# Designing an antibody Fv against a Myxococcales PEGA domain-containing protein

Target: MAESRVTLRFEKPSFMLPGSNLVVTLDGQQVFCGDFTTGFETTLDVPPGAHLVTTQIQLGIVRNRTVEVTLEAGRHTVIILQYSRFWGNFTKKPQVFVE

Starting Fv, numbered sequentially along each chain: VH: QVQLVQSGAEVKKPGSSVKVSCKASGGTYDNYADSWVRQAPGQGLEWMGWIVPEYDEINYAQKFQGRVIITADESSNTAYMELNSLKSEDTAVYYCAKHILLYGDGDDDDNSEEVVIWGQGTMVTVSS VL: DIVLTQTPLSLPVSLGDQASISCRSSQSVVNSNGLTLLHWYLQKPGQSPKLLIYKVSNRASGVPDRFSGSGSGTDFTLKISRVEAEDLGVYFCSQRSSDTTITFGAGTKLELK

Co-folded model of the target and the binder:
């Protein structure tokens, strides 16, 4: 069974906020937990098909976002998560690249 | 240029409901909120709530929680505000306002442009 | 909710005067994301409000440079360097310091003496 490779990335934000914690899950499995302001990147091999990426961030209130992504077998998909300070959450439409 | 056109004036009896529509024309945007604001005769502006479709977010002012329902129909570019259990003090002009967030090349949230477009207003009169 | 207090409530002017309108909040209007979403609107007689200033000091498209906004934290000011007849009407400030709710000031009526 061919696997799929996924990289989840959040670029270090250009702004500073105190005491911010970000939790990222892939299909309910934690792939990052740490300071929102550092950014993060992680790479995993997973089955092809549909997967759920969930972000949870605590900035005044707790905000959640779940995005479905479809991963192709034998390919490497890079998902760049994007946060809006104006709306106070991650977007529904991350940037997605297949390498 | 985006323009907002609201449904016509309504006269309602106490205890009834009203649903006001707000149709956008002249463009579409991904980053927007549809806000509802009322103004009683001779009074200031009172925010009622909004819907932010990109983030699946609906928020109401505490005063209207339980009486107001805000929805949007993306296919027709139309937002709706329904106010239930009407009272005489709900007599006001009801405005929709579309908040649009625009990014230019290299812009982030700090440098983004905000545009707010208002509808013409809908007079709702509540009388027995 | 955060209360915005505008002063004065009525501002009589002559054309060509400088005008200054204050908006003070009951608590900081800097949101948890570090943005200050404090806006100014003008409602001319018989019209819908129109955005003048967004995020404290940014003029909306088509707004003349005689309008300027300033302030931080809890104290905000709208200035008009030379009042023109088209500037008459009611000015409102608004804020969204939470990510969820907006409040308005009571308004300042700019009117001829």
């Amino acid at each position: 069974m061919a696997e799929s490779r996924v990289t989840l990335r959040f670029e270090k934000p250009s702004f500073m906020l105190p005491g911010s914690n970000l939790v990222v899950t892939l299909d309910g499995q934690q792939v990052f937990c740490g300071d929102f302001t550092t950014g993060f990147e992680t790479t995993l091999d997973v089955p092809p098909g549909a997967h759920l990426v969930t972000t949870q961030i605590q900035l005044g209130i707790v905000r959640n976002r779940t995005v479905e992504v479809t991963l192709e077998a034998g390919r490497h998909t890079v998902i760049i998560l994007q946060y809006s300070r104006f709306w106070g959450n991650f977007t529904k439409k991350p940037q997605v690249f297949v390498e | 240029q985006v323009q907002l056109v609201q449904s016509g004036a309504e006269v309602k009896k106490p205890g009834s409901s009203v649903k006001v529509s707000c149709k956008a024309s002249g463009g579409t945007y991904d980053n927007y909120a549809d806000s509802w604001v009322r103004q009683a005769p001779g009074q200031g502006l009172e925010w009622m709530g909004w819907i932010v479709p990109e983030y699946d977010e609906i928020n109401y002012a505490q005063k209207f929680q339980g009486r107001v329902i805000i929805t949007a129909d993306e296919s027709s570019n139309t937002a709706y505000m329904e106010l239930n259990s009407l009272k005489s003090e709900d007599t006001a002009v009801y405005y929709c306002a579309k908040h649009i967030l625009l990014y230019g090349d290299g812009d982030d949230d700090d440098n983004s442009e905000e545009v707010v477009i208002w509808g013409q207003g809908t007079m709702v009169t509540v009388s027995s | 909710d955060i209360v915005l207090t505008q002063t004065p409530l009525s501002l009589p002017v002559s054309l060509g005067d400088q005008a200054s309108i204050s908006c003070r909040s009951s608590q900081s209007v800097v949101n948890s994301n570090g943005l200050t979403l404090l806006h100014w609107y003008l409602q001319k007689p018989g019209q819908s409000p129109k955005l003048l200033i967004y995020k404290v000091s940014n003029r909306a498209s088509g707004v003349p440079d005689r309008f300027s906004g300033s302030g931080s934290g809890t104290d905000f000011t709208l200035k008009i360097s030379r009042v023109e007849a088209e500037d008459l009407g009611v000015y409102f400030c608004s804020q969204r310091s939470s990510d969820t709710t907006i409040t308005f000031g009571a308004g300042t009526k700019l009117e001829l003496k």

All structures and binding effects here are computed predictions, not measurements.

## 1. Heavy Y32W/D56L and light L35A

Heavy Tyr32 grazes target Trp87, heavy Asp56 forms salt bridges with target Arg65 and Lys92, and light Leu35 packs against target Arg85 and Phe86. What happens when all three change?

Prediction: Binding is greatly impaired, and no reliable pose emerges. Losing the salt bridges may contribute, but the changes cannot be separated.

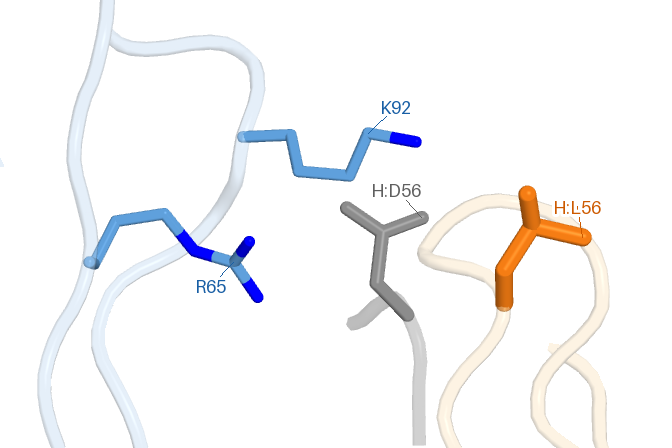
Heavy D56L overlaid on the earlier pose near Arg65 and Lys92, with the old side chain gray, the new one orange and target residues blue. Only one of the repeated predictions is pictured each time, with dashes for its possible hydrogen bonds; a bond that most other predictions lack is treated as absent in the text.

## 2. Heavy D56G

What if only Asp56, the partner of target Arg65 and Lys92, is replaced?

Prediction: This alone greatly impairs binding and leaves the pose uncertain. A negative charge probably suits these two basic residues, though glycine may also loosen the loop.

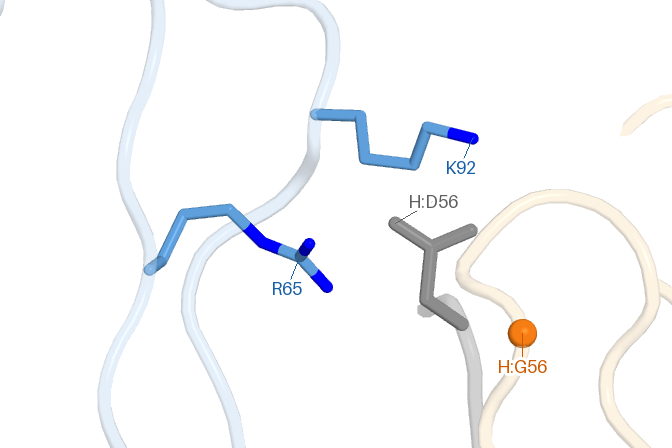
Heavy D56G overlaid on the earlier pose near target Arg65 and Lys92.

## 3. Heavy Y55L and light D99E

Heavy Tyr55 lies against target Trp87, Asn89, Phe90 and Thr91, with its backbone hydrogen-bonded to Arg65. Light Asp99 brushes target Arg63. How do leucine and glutamate compare?

Prediction: Binding improves, making this variant the running best. Leu55 packs against target Arg63 and Trp87, while Glu99 stays peripheral. Heavy Glu54 gains contacts with target Arg65, Trp87 and Lys92, so the smaller leucine may let the loop settle differently.

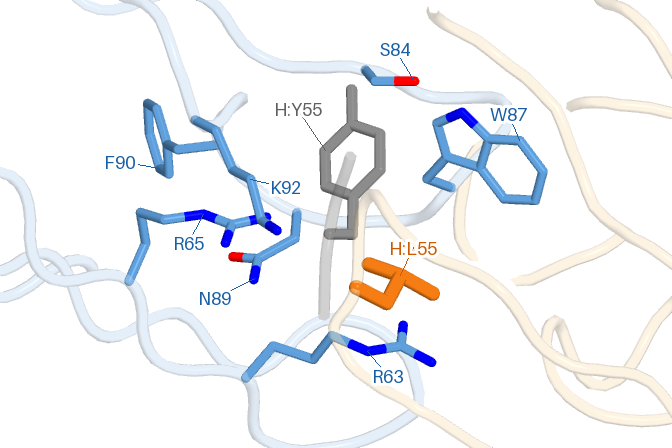
Heavy Y55L among target Arg63, Arg65, Trp87 and Asn89.

## 4. Heavy D107E and light L35I/T100G

Heavy Asp107 has no stable contact, light Leu35 rests on target Arg85 and Phe86, and light Thr100 skims target Ile61 and Arg63. What do these changes do?

Prediction: They severely impair binding, leaving no dependable pose. Isoleucine branches closer to the backbone and might fit less well, but no single change can be blamed.

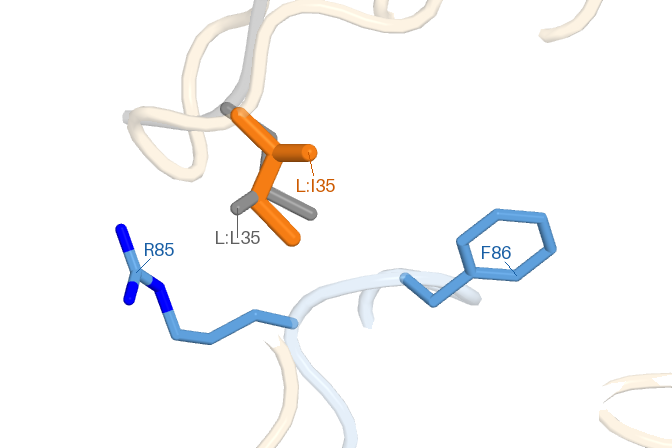
Light L35I beside target Arg85 and Phe86.

## 5. Heavy Y29F/L55Y

Tyr29 makes no lasting contact, while Leu55 meets target Arg63 and Trp87. What follows from phenylalanine at 29 and tyrosine back at 55?

Prediction: The pair impairs binding. Phe29 still has no steady partner. Tyr55 recovers its broad contacts, but heavy Glu54 loses target Arg65 and Trp87, suggesting that the ring gains at its neighbor's expense.

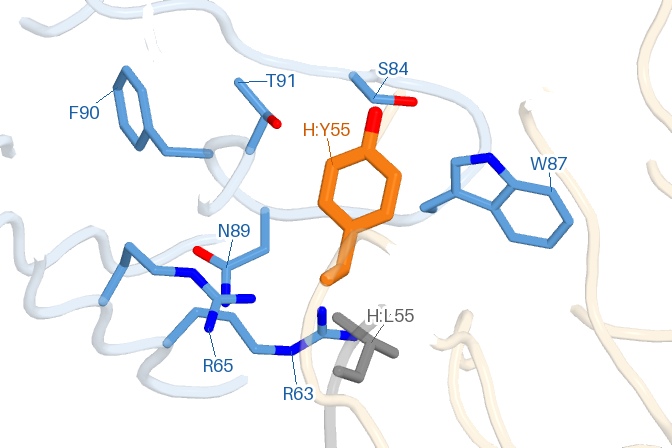
Heavy L55Y near target Trp87, Asn89, Phe90 and Thr91.

## 6. Heavy D109E

Asp109 packs against target Ser84 and Arg85 and hydrogen-bonds to the backbone of Arg85 and Phe86. What does one extra methylene do?

Prediction: It impairs binding sharply. Glu109 keeps the Arg85 bond but loses the Phe86 bond and the Ser84 packing, and heavy Glu54 parts from target Arg65 and Trp87. Aspartate's shorter reach seems to suit this loop.

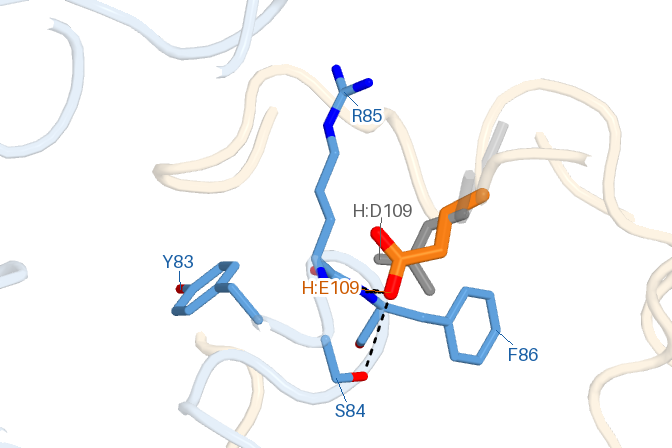
Heavy D109E beside target Ser84, Arg85 and Phe86.

## 7. Heavy A33G/V52A and light R96Y

Heavy Ala33 and Val52 touch target Trp87, and light Arg96 hydrogen-bonds to the backbone of target Phe86. How do two smaller residues and a new ring fare?

Prediction: Binding is essentially unchanged, and the running best stands. Ala52 still reaches Trp87, though Gly33 hardly does. Tyr96 and heavy Trp50 pack against Phe86, perhaps offsetting losses that include the salt bridge from heavy Glu57 to target Arg63.

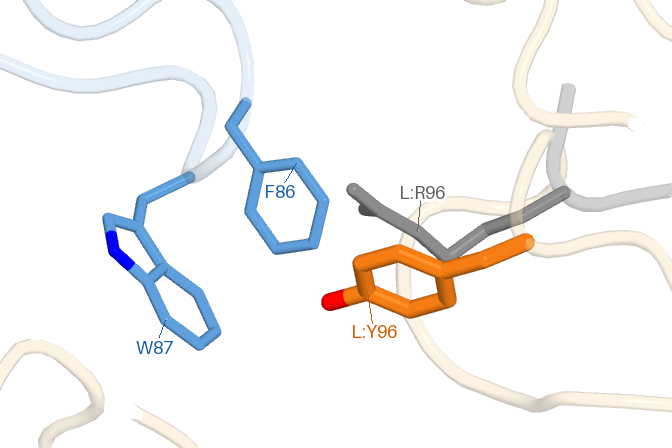
Light R96Y near target Phe86 and Trp87.

## 8. Heavy L55Y/D109E

Leu55 contacts target Arg63 and Trp87, and Asp109 holds the target loop from Ser84 to Phe86. How do tyrosine and glutamate behave together?

Prediction: Binding is impaired, though less than with D109E alone. Glu109 now makes both backbone bonds and another to Ser84, which may soften the loss. Tyr55 spreads across the target again, while heavy Glu54 loses target Arg65 and Trp87.

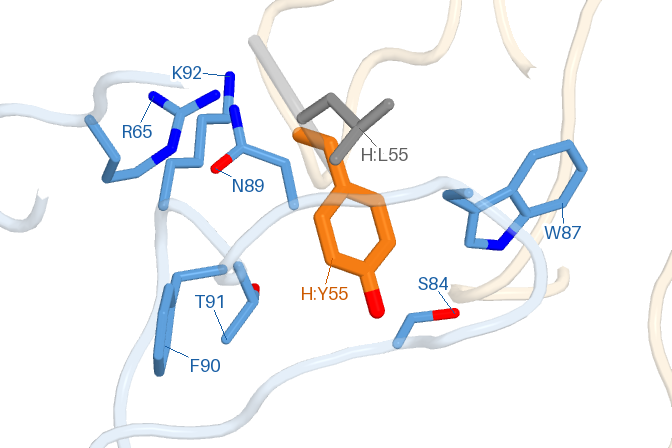
Heavy L55Y near target Arg65, Trp87 and Asn89, with the old binder overlaid on the new pose.

## 9. Heavy P53K/L55F and light T100R

The backbone of heavy Pro53 bonds to target Lys92, heavy Leu55 touches target Arg63 and Trp87, and light Thr100 grazes target Ile61 and Arg63. What do two positive charges and a ring bring?

Prediction: They impair binding. Phe55 packs against Trp87 and Asn89, and Arg100 bonds to the Trp87 backbone. However, Lys53 sits near Lys92 and Arg100 near Arg63, which loses its salt bridge to heavy Glu57. Charge repulsion is a plausible cause.

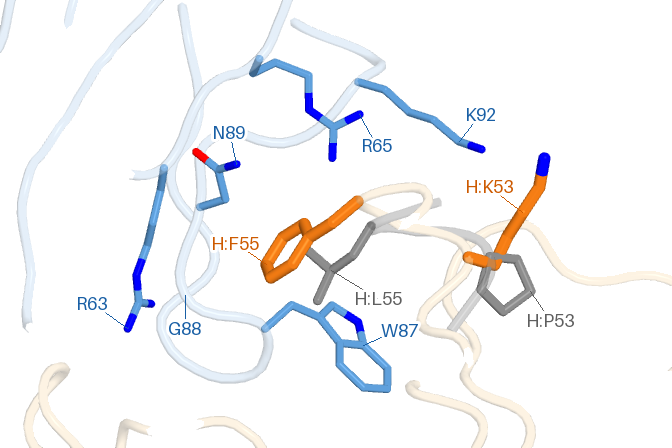
Heavy L55F and P53K near target Arg65, Trp87, Asn89 and Lys92.

## 10. Heavy Y103D

Tyr103 only brushes target Ser84. What happens with aspartate here?

Prediction: Binding is heavily impaired. Asp103 finds no stable partner, and the salt bridge from heavy Glu54 to target Arg65 disappears. The contacts hardly explain so large an effect; the ring may support its own acidic loop.

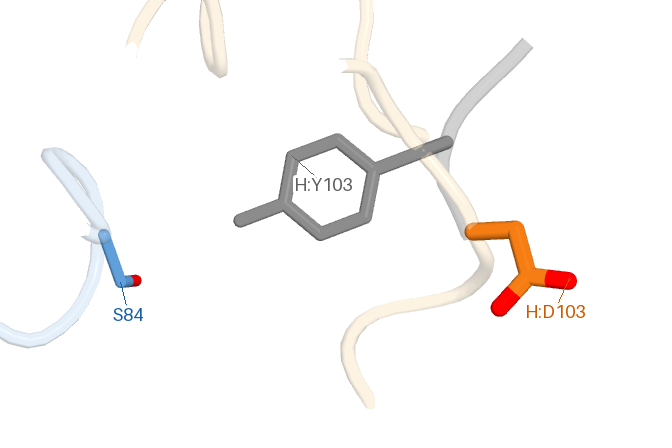
Heavy Y103D with target Ser84.

## 11. Heavy L101H

Leu101 packs against target Phe86. How does histidine compare?

Prediction: The change impairs binding. His101 still meets Phe86, but light Leu35 no longer does, and heavy Asp109 leaves target Ser84. A polar ring probably suits this hydrophobic spot less well.

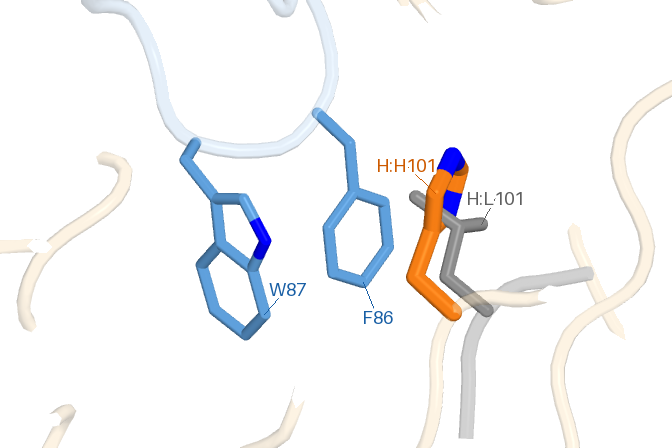
Heavy L101H near target Phe86 and Trp87.

## 12. Light L35W

Leu35 lies against target Arg85 and Phe86. What does a much larger side chain do?

Prediction: Tryptophan impairs binding. It touches the same residues, while heavy Glu54 loses target Arg65 and Trp87. The added bulk may shift the Fv slightly on the target.

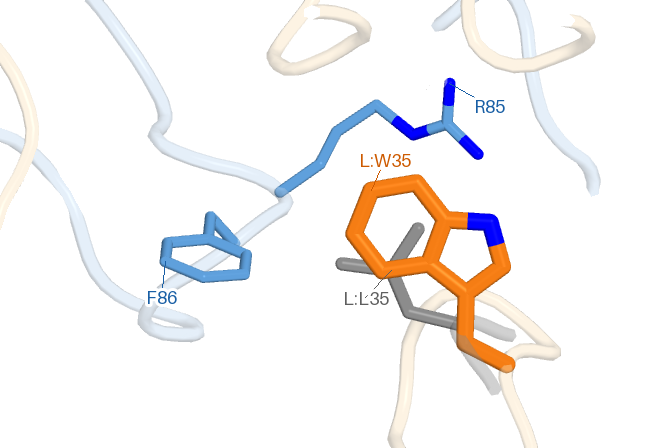
Light L35W beside target Arg85 and Phe86.

## 13. Heavy Y32S/E54L/E114L

Tyr32 grazes target Trp87, and Glu114 rests on target Phe86. Glu54 forms a salt bridge with target Arg65 and also contacts Trp87 and Lys92. What comes of trimming the ring and removing both acids?

Prediction: Together the changes improve binding and become the running best. Ser32 stays marginal. Leu54 packs against target Thr91 and forms a backbone-to-backbone bond with Lys92, while heavy Leu55 takes over the backbone bond to Arg65. Leu114 offers Phe86 a nonpolar partner, a likely advantage, though no change is tested alone.

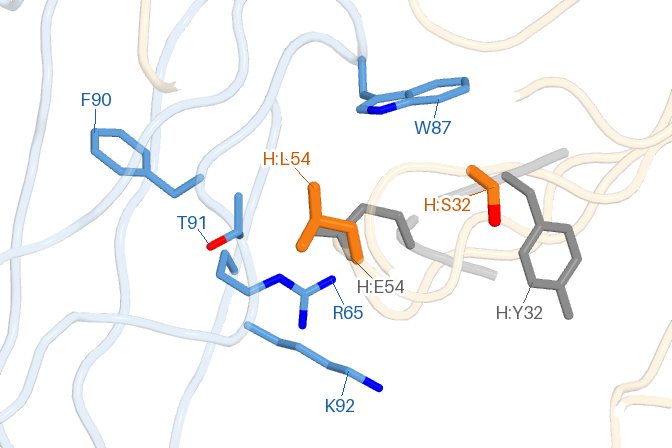
Heavy E54L and Y32S near target Arg65, Trp87, Thr91 and Lys92.

## 14. Heavy L55D and light E99F

Heavy Leu55 now packs against target Trp87, Asn89 and Thr91, with its backbone bonded to Arg65. Light Glu99 skims target Leu59, Arg63, Trp87 and Gly88. What if the nonpolar and acidic roles are exchanged?

Prediction: Binding is greatly impaired, with no trustworthy pose. Aspartate may be a poor substitute against Trp87, although Phe99 could also contribute.

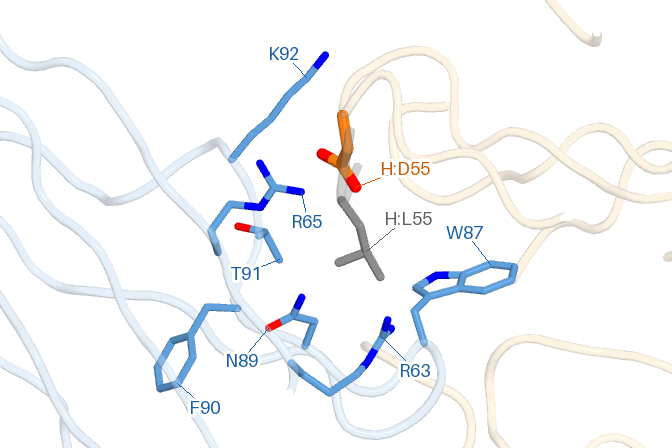
Heavy L55D overlaid on the earlier pose near target Arg65, Trp87, Asn89 and Thr91.

## 15. Heavy L55D and light N33Y

Heavy Leu55 covers target Trp87, Asn89 and Thr91. Light Asn33 touches target Leu17 and hydrogen-bonds to Tyr83 and, through its backbone, to Arg85. How does this pairing fare?

Prediction: It strongly impairs binding, and the Fv adopts a different pose. Asp55 meets target Thr91 and Lys93, while Tyr33 moves to target Arg63, Trp87 and Asn89. Either change could have unseated the original arrangement.

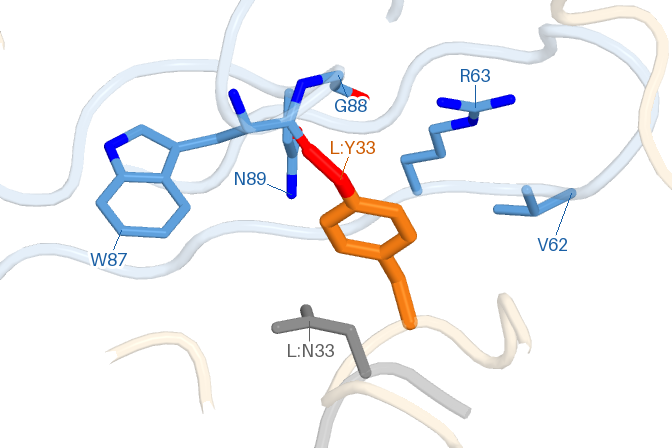
Light N33Y near target Arg63, Trp87 and Asn89, with the old binder overlaid on the new pose.

## 16. Heavy P53I

Pro53 bonds to target Lys92 through its backbone. What does isoleucine do here?

Prediction: This change improves binding and is carried into the running best. Ile53 keeps the bond, and heavy Leu54 gains packing against target Trp87. Removing proline's constraint may let the loop fit more closely, without the positive charge that lysine brought.

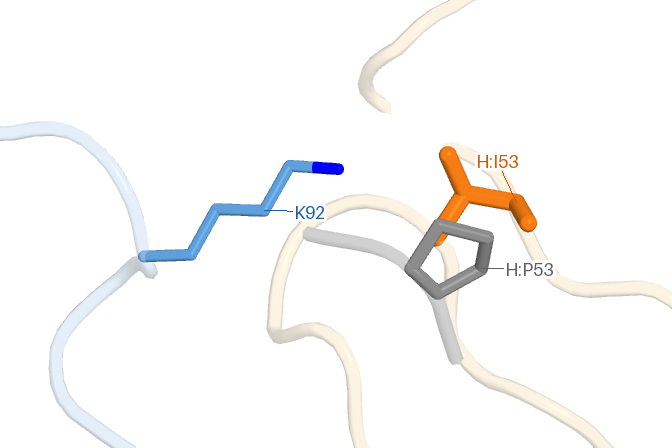
Heavy P53I beside target Lys92.

## 17. Heavy L54E and light N33F

Heavy Leu54 contacts target Trp87, Thr91 and Lys92, and light Asn33 hydrogen-bonds to target Tyr83 and Arg85. What is the effect of glutamate and phenylalanine?

Prediction: Binding is severely impaired. Glu54 keeps leucine's contacts without regaining its salt bridge. Phe33 reaches target Met16 and Leu59 but loses the Tyr83 bond, and light Ser32 loses Leu59. The ring may displace these polar contacts, though its effect is not isolated.

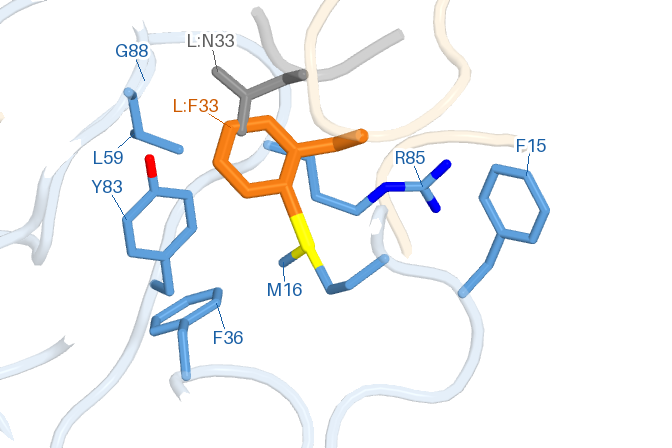
Light N33F among target Met16, Leu59, Tyr83 and Arg85.

## What the predictions favor

Variant 16 is the overall best, carrying heavy Y32S/P53I/E54L/Y55L/E114L and light D99E. It is predicted to improve binding greatly over the start, with a confidently modelled interface.

Final sequence: VH: QVQLVQSGAEVKKPGSSVKVSCKASGGTYDNSADSWVRQAPGQGLEWMGWIVILLDEINYAQKFQGRVIITADESSNTAYMELNSLKSEDTAVYYCAKHILLYGDGDDDDNSELVVIWGQGTMVTVSS VL: DIVLTQTPLSLPVSLGDQASISCRSSQSVVNSNGLTLLHWYLQKPGQSPKLLIYKVSNRASGVPDRFSGSGSGTDFTLKISRVEAEDLGVYFCSQRSSETTITFGAGTKLELK

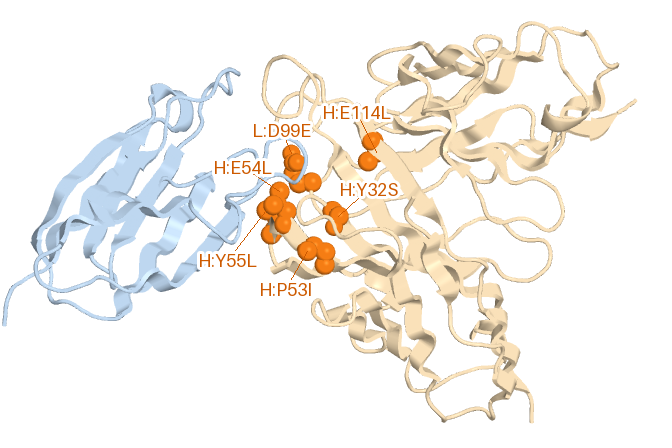
The final complex, with the target pale blue, the binder pale orange and side chains that differ from the start as orange spheres.

The predictions favor nonpolar cover for target Phe86 and Trp87. Heavy Leu101 and Leu114 and light Leu37 meet Phe86, while heavy Ala33, Trp50, Val52, Leu54 and Leu55 surround Trp87, supported by Ile53 in the same loop as the last two.

Around this core, the target's basic residues suit acidic partners: heavy Glu57 for Arg63, heavy Asp110 for Arg85, and heavy Asp30, Asp56 and Glu74 for Lys92. Short polar side chains supply hydrogen bonds, from heavy Asp109 to the target Arg85 backbone and from light Asn33 to target Tyr83.

Single changes argue for keeping heavy Asp56, Leu101, Tyr103 and Asp109 and light Leu35. Combined changes caution, less firmly, against rings or aspartate at heavy 55, rings at light 33, and positive charges near target Arg63 and Lys92.